# A helical minibinder against an Aspergillus chitin-binding protein

A tryptophan sits among the largely hydrophobic helices that form this site on the target, a chitin-binding type-2 domain-containing protein from Aspergillus. All structures and binding outcomes here are computer predictions, not measurements.

Target sequence: MPGSAQPIMGLTASPGHADATTNFQSQNDRSGGCTQPPPNNCDFYKQCLESRYHCGPSGYPIGFGQTFCEKSLVWRSKMSTSGQEWITKTMLCLQEELVPFANGSESQTCSELKQYALGTHAECYVRSGVCTLPIEDWGKILEIVGPALISAPENFKSAFETAGDCLKLYFWLLGKVFHGSTSSLD

Starting binder: GPPTPEQREVIIQIAIATRILRIAEFIHNFVEKTGAPKREAKLRGYSALIRRMRRLLRSLRRELRRLRQ

Backbone model:
């Protein structure tokens, strides 16, 4: 599935030597990836965020962003066709929301980055179409995010925010249909 | 033959209400199994929503049967 671009030199081309040009060139082999993240790819979190912020394994870039992205790739093939499209759109939405932090346009502490990034999840999920996915796909999404929900109760807020947004959408649609014989719906 | 406009409207209402019910059932099951914060209050709220949607669906299905006669 995901092609990884073969770096001309890659970060691995200069093992064991502290060479600033090697780190610079590895980043350049993915130039545009920190400003235009490629689809179905998780390199953004380590190469664009962790490299700048050094938040560690419990911080957002590695402990959440990278982890969710990699689990999403693992579970993607087990979802419906629309679920697979949702995964791709969602992963891209989450990464694109963080581009300003990756390129230095925004500056935050690791704690503020985590708070901001987790706050984008519900909107990205809904904007990418979670509300219309088969319920079976929702089960797969819980496999992706479930361990984080159990380990950190504040993460339930994002899940219930998403579910609430979906219910609001369908209640709004139901109201429109009950009123739709009168005009402005559709 | 194809449904009349009145029948179509009720069919759409059934579809939307069914989706709300399935979402509420999914969330209720998730809360029941995981012990989410405010578990008991959430279970009561989603149980009430489930009962309300089941009642609405029974009424809509009855109306659709009437329109088909």
């Amino acid at each position: 599935m995901p092609g990884s671009a073969q770096p001309i030199m890659g970060l691995t081309a200069s093992p064991g030597h502290a060479d600033a040009t090697t780190n610079f060139q590895s980043q350049n082999d993915r130039s545009g990836g920190c400003t235009q993240p490629p689809p179905n790819n998780c390199d953004f979190y380590k190469q664009c965020l962790e490299s700048r912020y050094h938040c560690g394994p419990s911080g957002y870039p590695i402990g959440f962003g990278q982890t969710f992205c990699e689990k999403s790739l693992v579970w993607r093939s087990k979802m419906s066709t629309s679920g697979q499209e949702w995964i791709t759109k969602t992963m891209l939405c989450l990464q694109e929301e963080l581009v300003p932090f990756a390129n230095g346009s925004e500056s935050q502490t690791c704690s503020e980055l985590k708070q901001y990034a987790l706050g984008t999840h519900a909107e990205c999920y809904v904007r990418s179409g979670v509300c219309t996915l088969p319920i079976e796909d929702w089960g797969k999404i819980l496999e992706i995010v479930g361990p984080a929900l159990i380990s950190a109760p504040e993460n339930f807020k994002s899940a219930f925010e998403t579910a609430g947004d979906c219910l609001k959408l369908y209640f709004w649609l139901l109201g429109k249909v009950f009123h739709g014989s009168t005009s402005s719906l559709d | 033959g194809p449904p009349t406009p009145e029948q179509r409207e009720v069919i759409i209402q059934i579809a939307i209400a069914t989706r709300i019910l399935r979402i509420a059932e999914f969330i209720h099951n998730f809360v029941e199994k995981t012990g989410a914060p405010k578990r008991e209050a959430k279970l009561r709220g989603y149980s009430a929503l489930i009962r309300r949607m089941r009642r609405l669906l029974r009424s809509l299905r009855r109306e659709l049967r009437r329109l088909r006669q």

That tryptophan is W138. The site runs from F156 and F160, past W138 and Y170, to V177, and includes backbone at C131 and L133. The 69-residue binder covers it mainly with its first helix, joined by a loop and part of a second helix. Residues numbered above 100 always belong to the target. Each mutant is made from, and compared with, the reference: the best design so far, initially the starting binder.

## The first helix and the loop

R19->I + A36->I sharply reduces predicted binding. In the reference, R19 on the first helix hydrogen-bonds to the backbone of C131 and L133 and lies against Y170, while A36 in the loop meets F156 and F160. An isoleucine side chain cannot make those bonds and may crowd the loop. The mutant has no reliable placement, and either swap could be responsible.

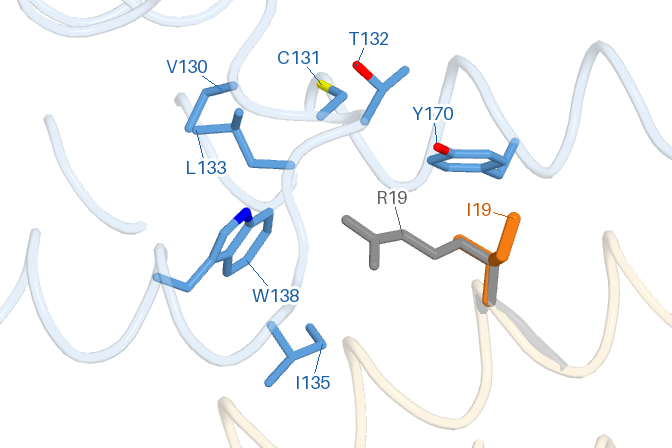
R19->I overlaid on the reference pose, with the old side chain gray, the new one orange, and target residues including C131, L133 and Y170 blue. Throughout, dashed lines are the polar contacts of just the one model drawn; the text counts only contacts that most of the models share.

With Q13->F + I27->Y, predicted affinity decreases steeply. Both positions are on the first helix, Q13 against V177 and F178, and I27 against F160 and A163. Aromatic rings may be too bulky at one or both, but the new contacts cannot be modelled with confidence.

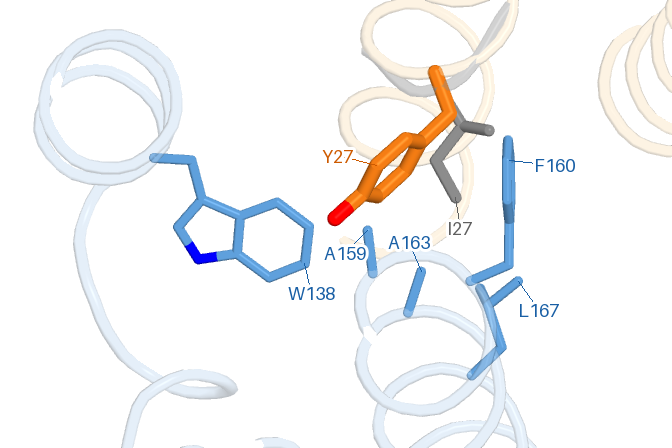
I27->Y overlaid on the reference pose, near target W138, F160 and A163.

A17->M + T34->V is predicted to be harmful. A17 on the first helix only grazes L174, as T34 in the loop does F156. Such faint contacts do not explain the loss, and the mutant's position on the target is uncertain.

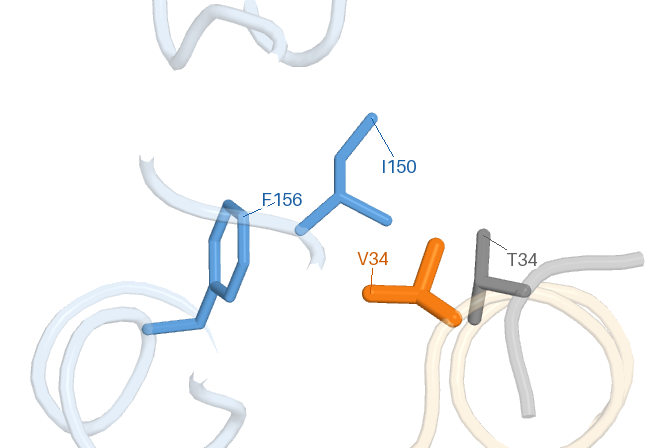
T34->V beside target I150 and F156.

Predicted binding is greatly reduced by F26->I + M53->L. F26 on the first helix rests on W138, G139 and L142, whereas M53 on the second hardly reaches L174. Losing the broad ring is the likelier cause, though the swaps are not separated and no dependable complex emerges.

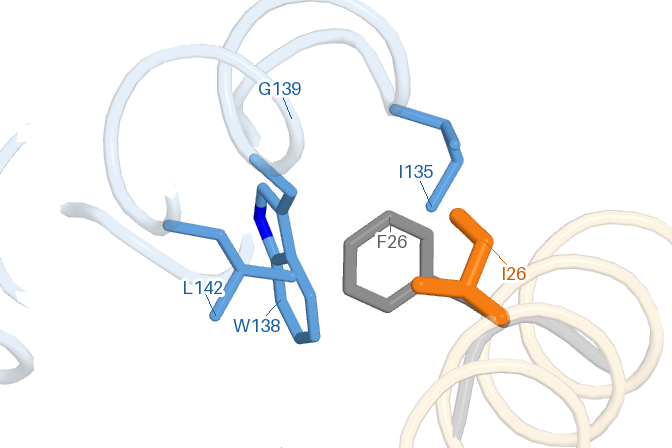
F26->I overlaid on the reference pose, facing target W138, G139 and L142.

## The ends of the site, F160 and V177

K42->R increases predicted affinity by a wide margin, and this mutant becomes the reference. Both lysine and arginine reach from the second helix to F160, but arginine's flat guanidinium group may suit the aromatic ring better. The surroundings also shift: binder T34 gains contact with I150 and P37 with P153, while I27 and F30 lose theirs with F160. A better-seated loop may therefore contribute.

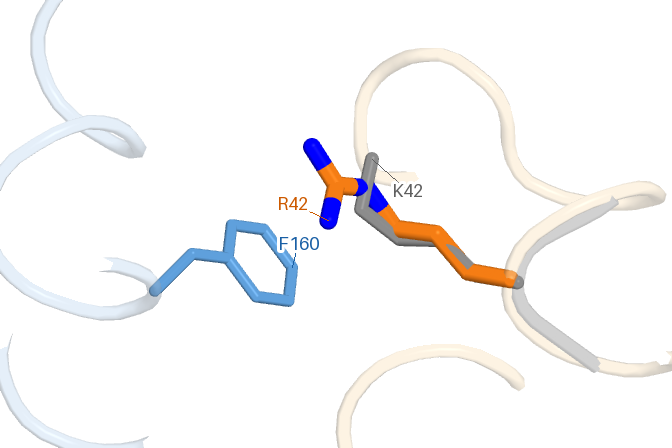
K42->R next to target F160.

I12->L leaves predicted binding essentially unchanged, so the reference keeps I12. Either side chain lies against V177 from early in the first helix, which suggests that this peripheral contact is indifferent to where the side chain branches.

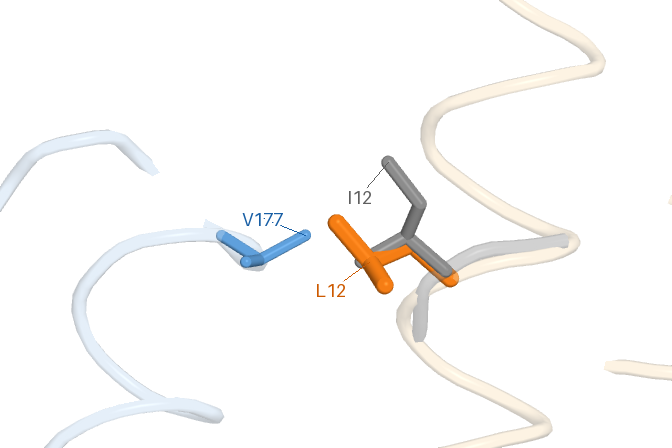
I12->L next to target V177.

## The first helix along Y170 and its flanks

For R19->V + L49->F, predicted affinity decreases markedly. Valine cannot replace the hydrogen bonds from R19 to C131 and L133, and is probably too short to cover I135 and Y170. On the second helix, L49 touches F171, where a ring might not fit. With no trustworthy model of this complex, the two effects remain entangled.

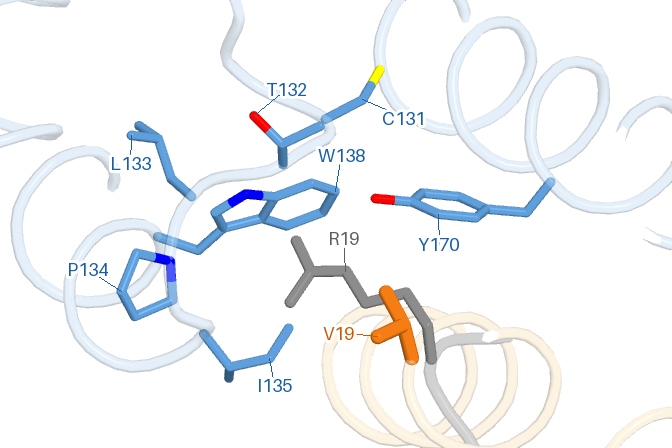
R19->V overlaid on the reference pose, near target C131, L133, I135 and Y170.

I20->L is predicted to be very harmful. I20 sits mid-helix against Y170 and F171, and with leucine the binder no longer docks convincingly. Size and hydrophobicity hardly change, so shape is the probable explanation. The same exchange that is tolerated at position 12 appears to fit poorly against these two rings.

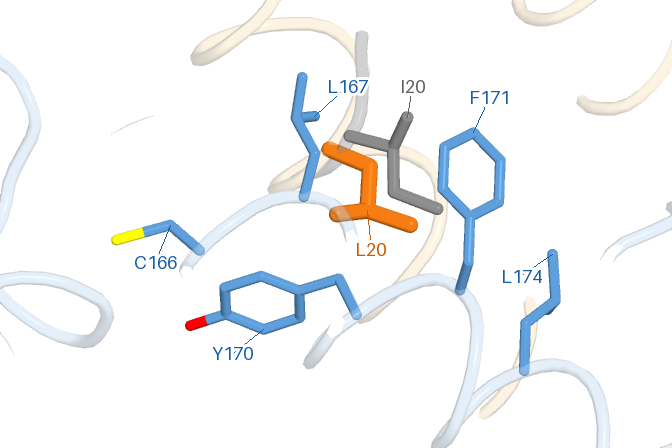
I20->L overlaid on the reference pose, among target L167, Y170, F171 and L174.

Predicted binding is improved by E9->R + R22->Q, and both first-helix swaps join R42 in the reference. E9 only brushes V177, whereas R9 settles against it, plausibly through its longer aliphatic stem. Q22 keeps just a trace of the contact R22 makes with I135. Elsewhere, binder Q13 picks up L174 and F30 regains F160. Neither swap is tested alone, so the credit belongs to the pair.

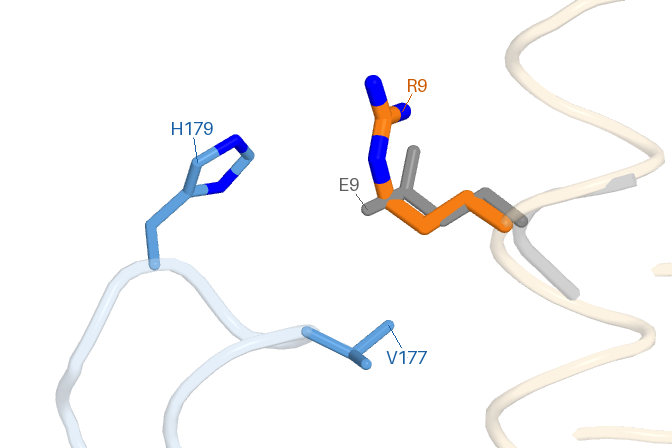
E9->R with target V177 and H179.

I23->R brings a large decrease in predicted affinity. I23 nestles among W138, L167 and Y170 at the centre of the interface. The arginine mutant cannot be placed reliably, probably because a long, charged side chain is costly to bury among these hydrophobic neighbours.

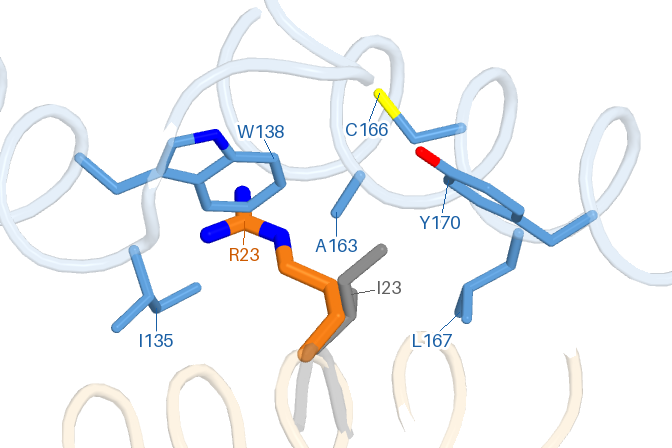
I23->R overlaid on the reference pose, among target W138, L167 and Y170.

With R19->Y, predicted binding is strongly reduced. Tyrosine still lies against Y170 and hydrogen-bonds to the L133 backbone, but the bond to C131 is gone. This single swap suggests that arginine's value lies in bridging two backbone sites with its several donors, perhaps aided by its charge.

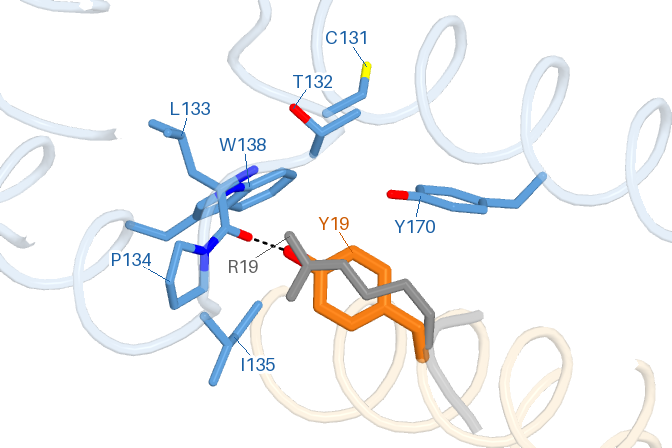
R19->Y beside target C131, L133 and Y170.

## The W138–F160 face and the L174 edge

I27->M is predicted to be helpful and is carried into the reference. Methionine touches F160 and A163, as isoleucine does in the preceding reference, while binder I20 gains L167 and F30 gains A159. The flexible, unbranched side chain may let the first helix settle more closely.

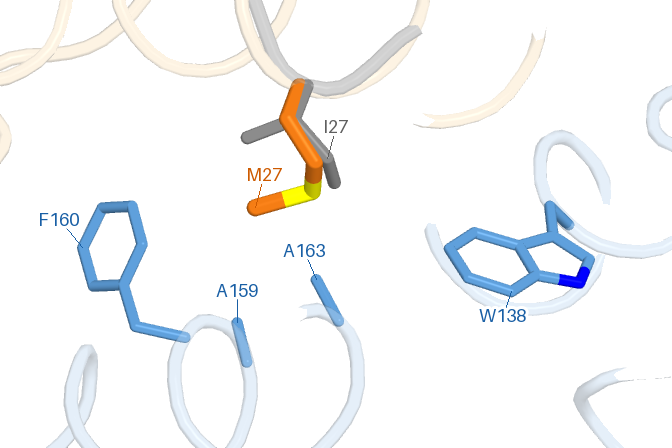
I27->M with target W138, A159, F160 and A163.

Predicted affinity decreases heavily with F26->M + M27->G. The pair removes the ring that covers I135, W138, G139 and L142, along with the side chain that meets F160 and A163. Glycine also tends to destabilize helices. Any of these could matter, and the mutant's binding geometry is unresolved.

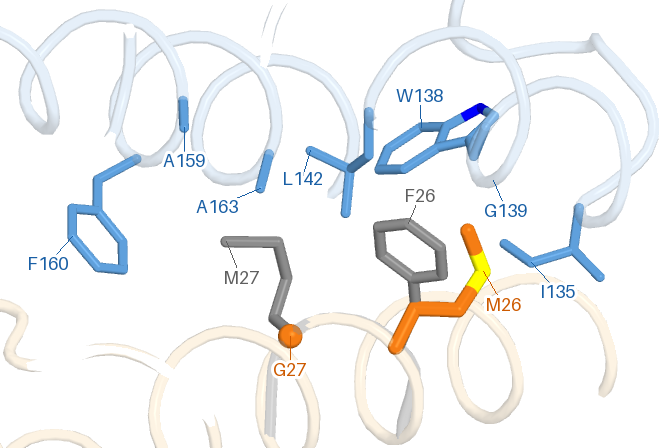
F26->M + M27->G overlaid on the reference pose, facing target W138, L142, F160 and A163.

L56->V is predicted to be harmless but brings no clear gain, so L56 stays. This second-helix leucine only skims L174, and valine makes no consistent target contact, so there seems to be little to lose.

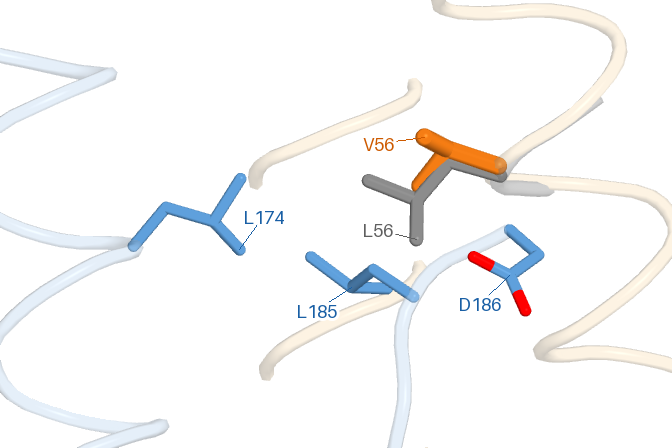
L56->V with target L174, L185 and D186.

R19->K + F26->H reduces predicted binding severely, leaving no credible arrangement of the complex. Lysine keeps the charge but lacks the forked head with which arginine presumably spans C131 and L133. Histidine offers W138 and L142 a smaller, more polar ring than phenylalanine. Either change, or both, could account for the loss.

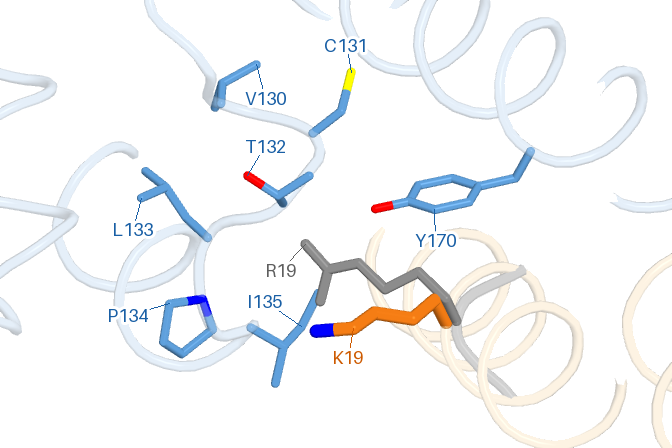
R19->K overlaid on the reference pose, near target C131, L133 and Y170.

## The whole interface

The best design of the series carries E9->R + R22->Q + I27->M + K42->R, and its predicted binding is greatly improved over the start, with a confidently modelled interface.

Final binder: GPPTPEQRRVIIQIAIATRILQIAEFMHNFVEKTGAPKREARLRGYSALIRRMRRLLRSLRRELRRLRQ

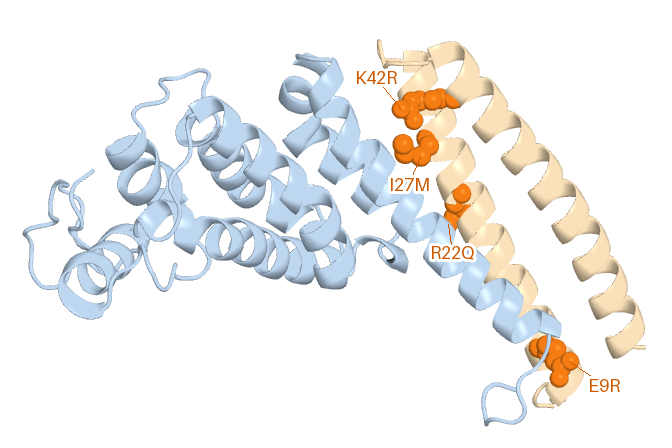
The final complex, with the target pale blue, the binder pale orange and the side chains that differ from the start as orange spheres.

The predictions favor a hydrophobic helical face anchored by arginine at binder position 19, which bonds to the target backbone at C131 and L133. They prefer isoleucine at 20 against Y170 and F171, and at 23 against W138 and L167. Around F160 they favor methionine at 27 and arginine at 42. Phenylalanine at 26 and the combination of R9 with Q22 also look worth keeping, though that evidence comes only from paired swaps. Binder I16 and F30 make broad contacts but are untested.

Peripheral positions 12 and 56 tolerate the conservative swaps tried. The predictions argue against replacing R19, putting a charge at 23, stripping bulk from 26 and 27 together, or treating leucine as a stand-in for isoleucine at 20.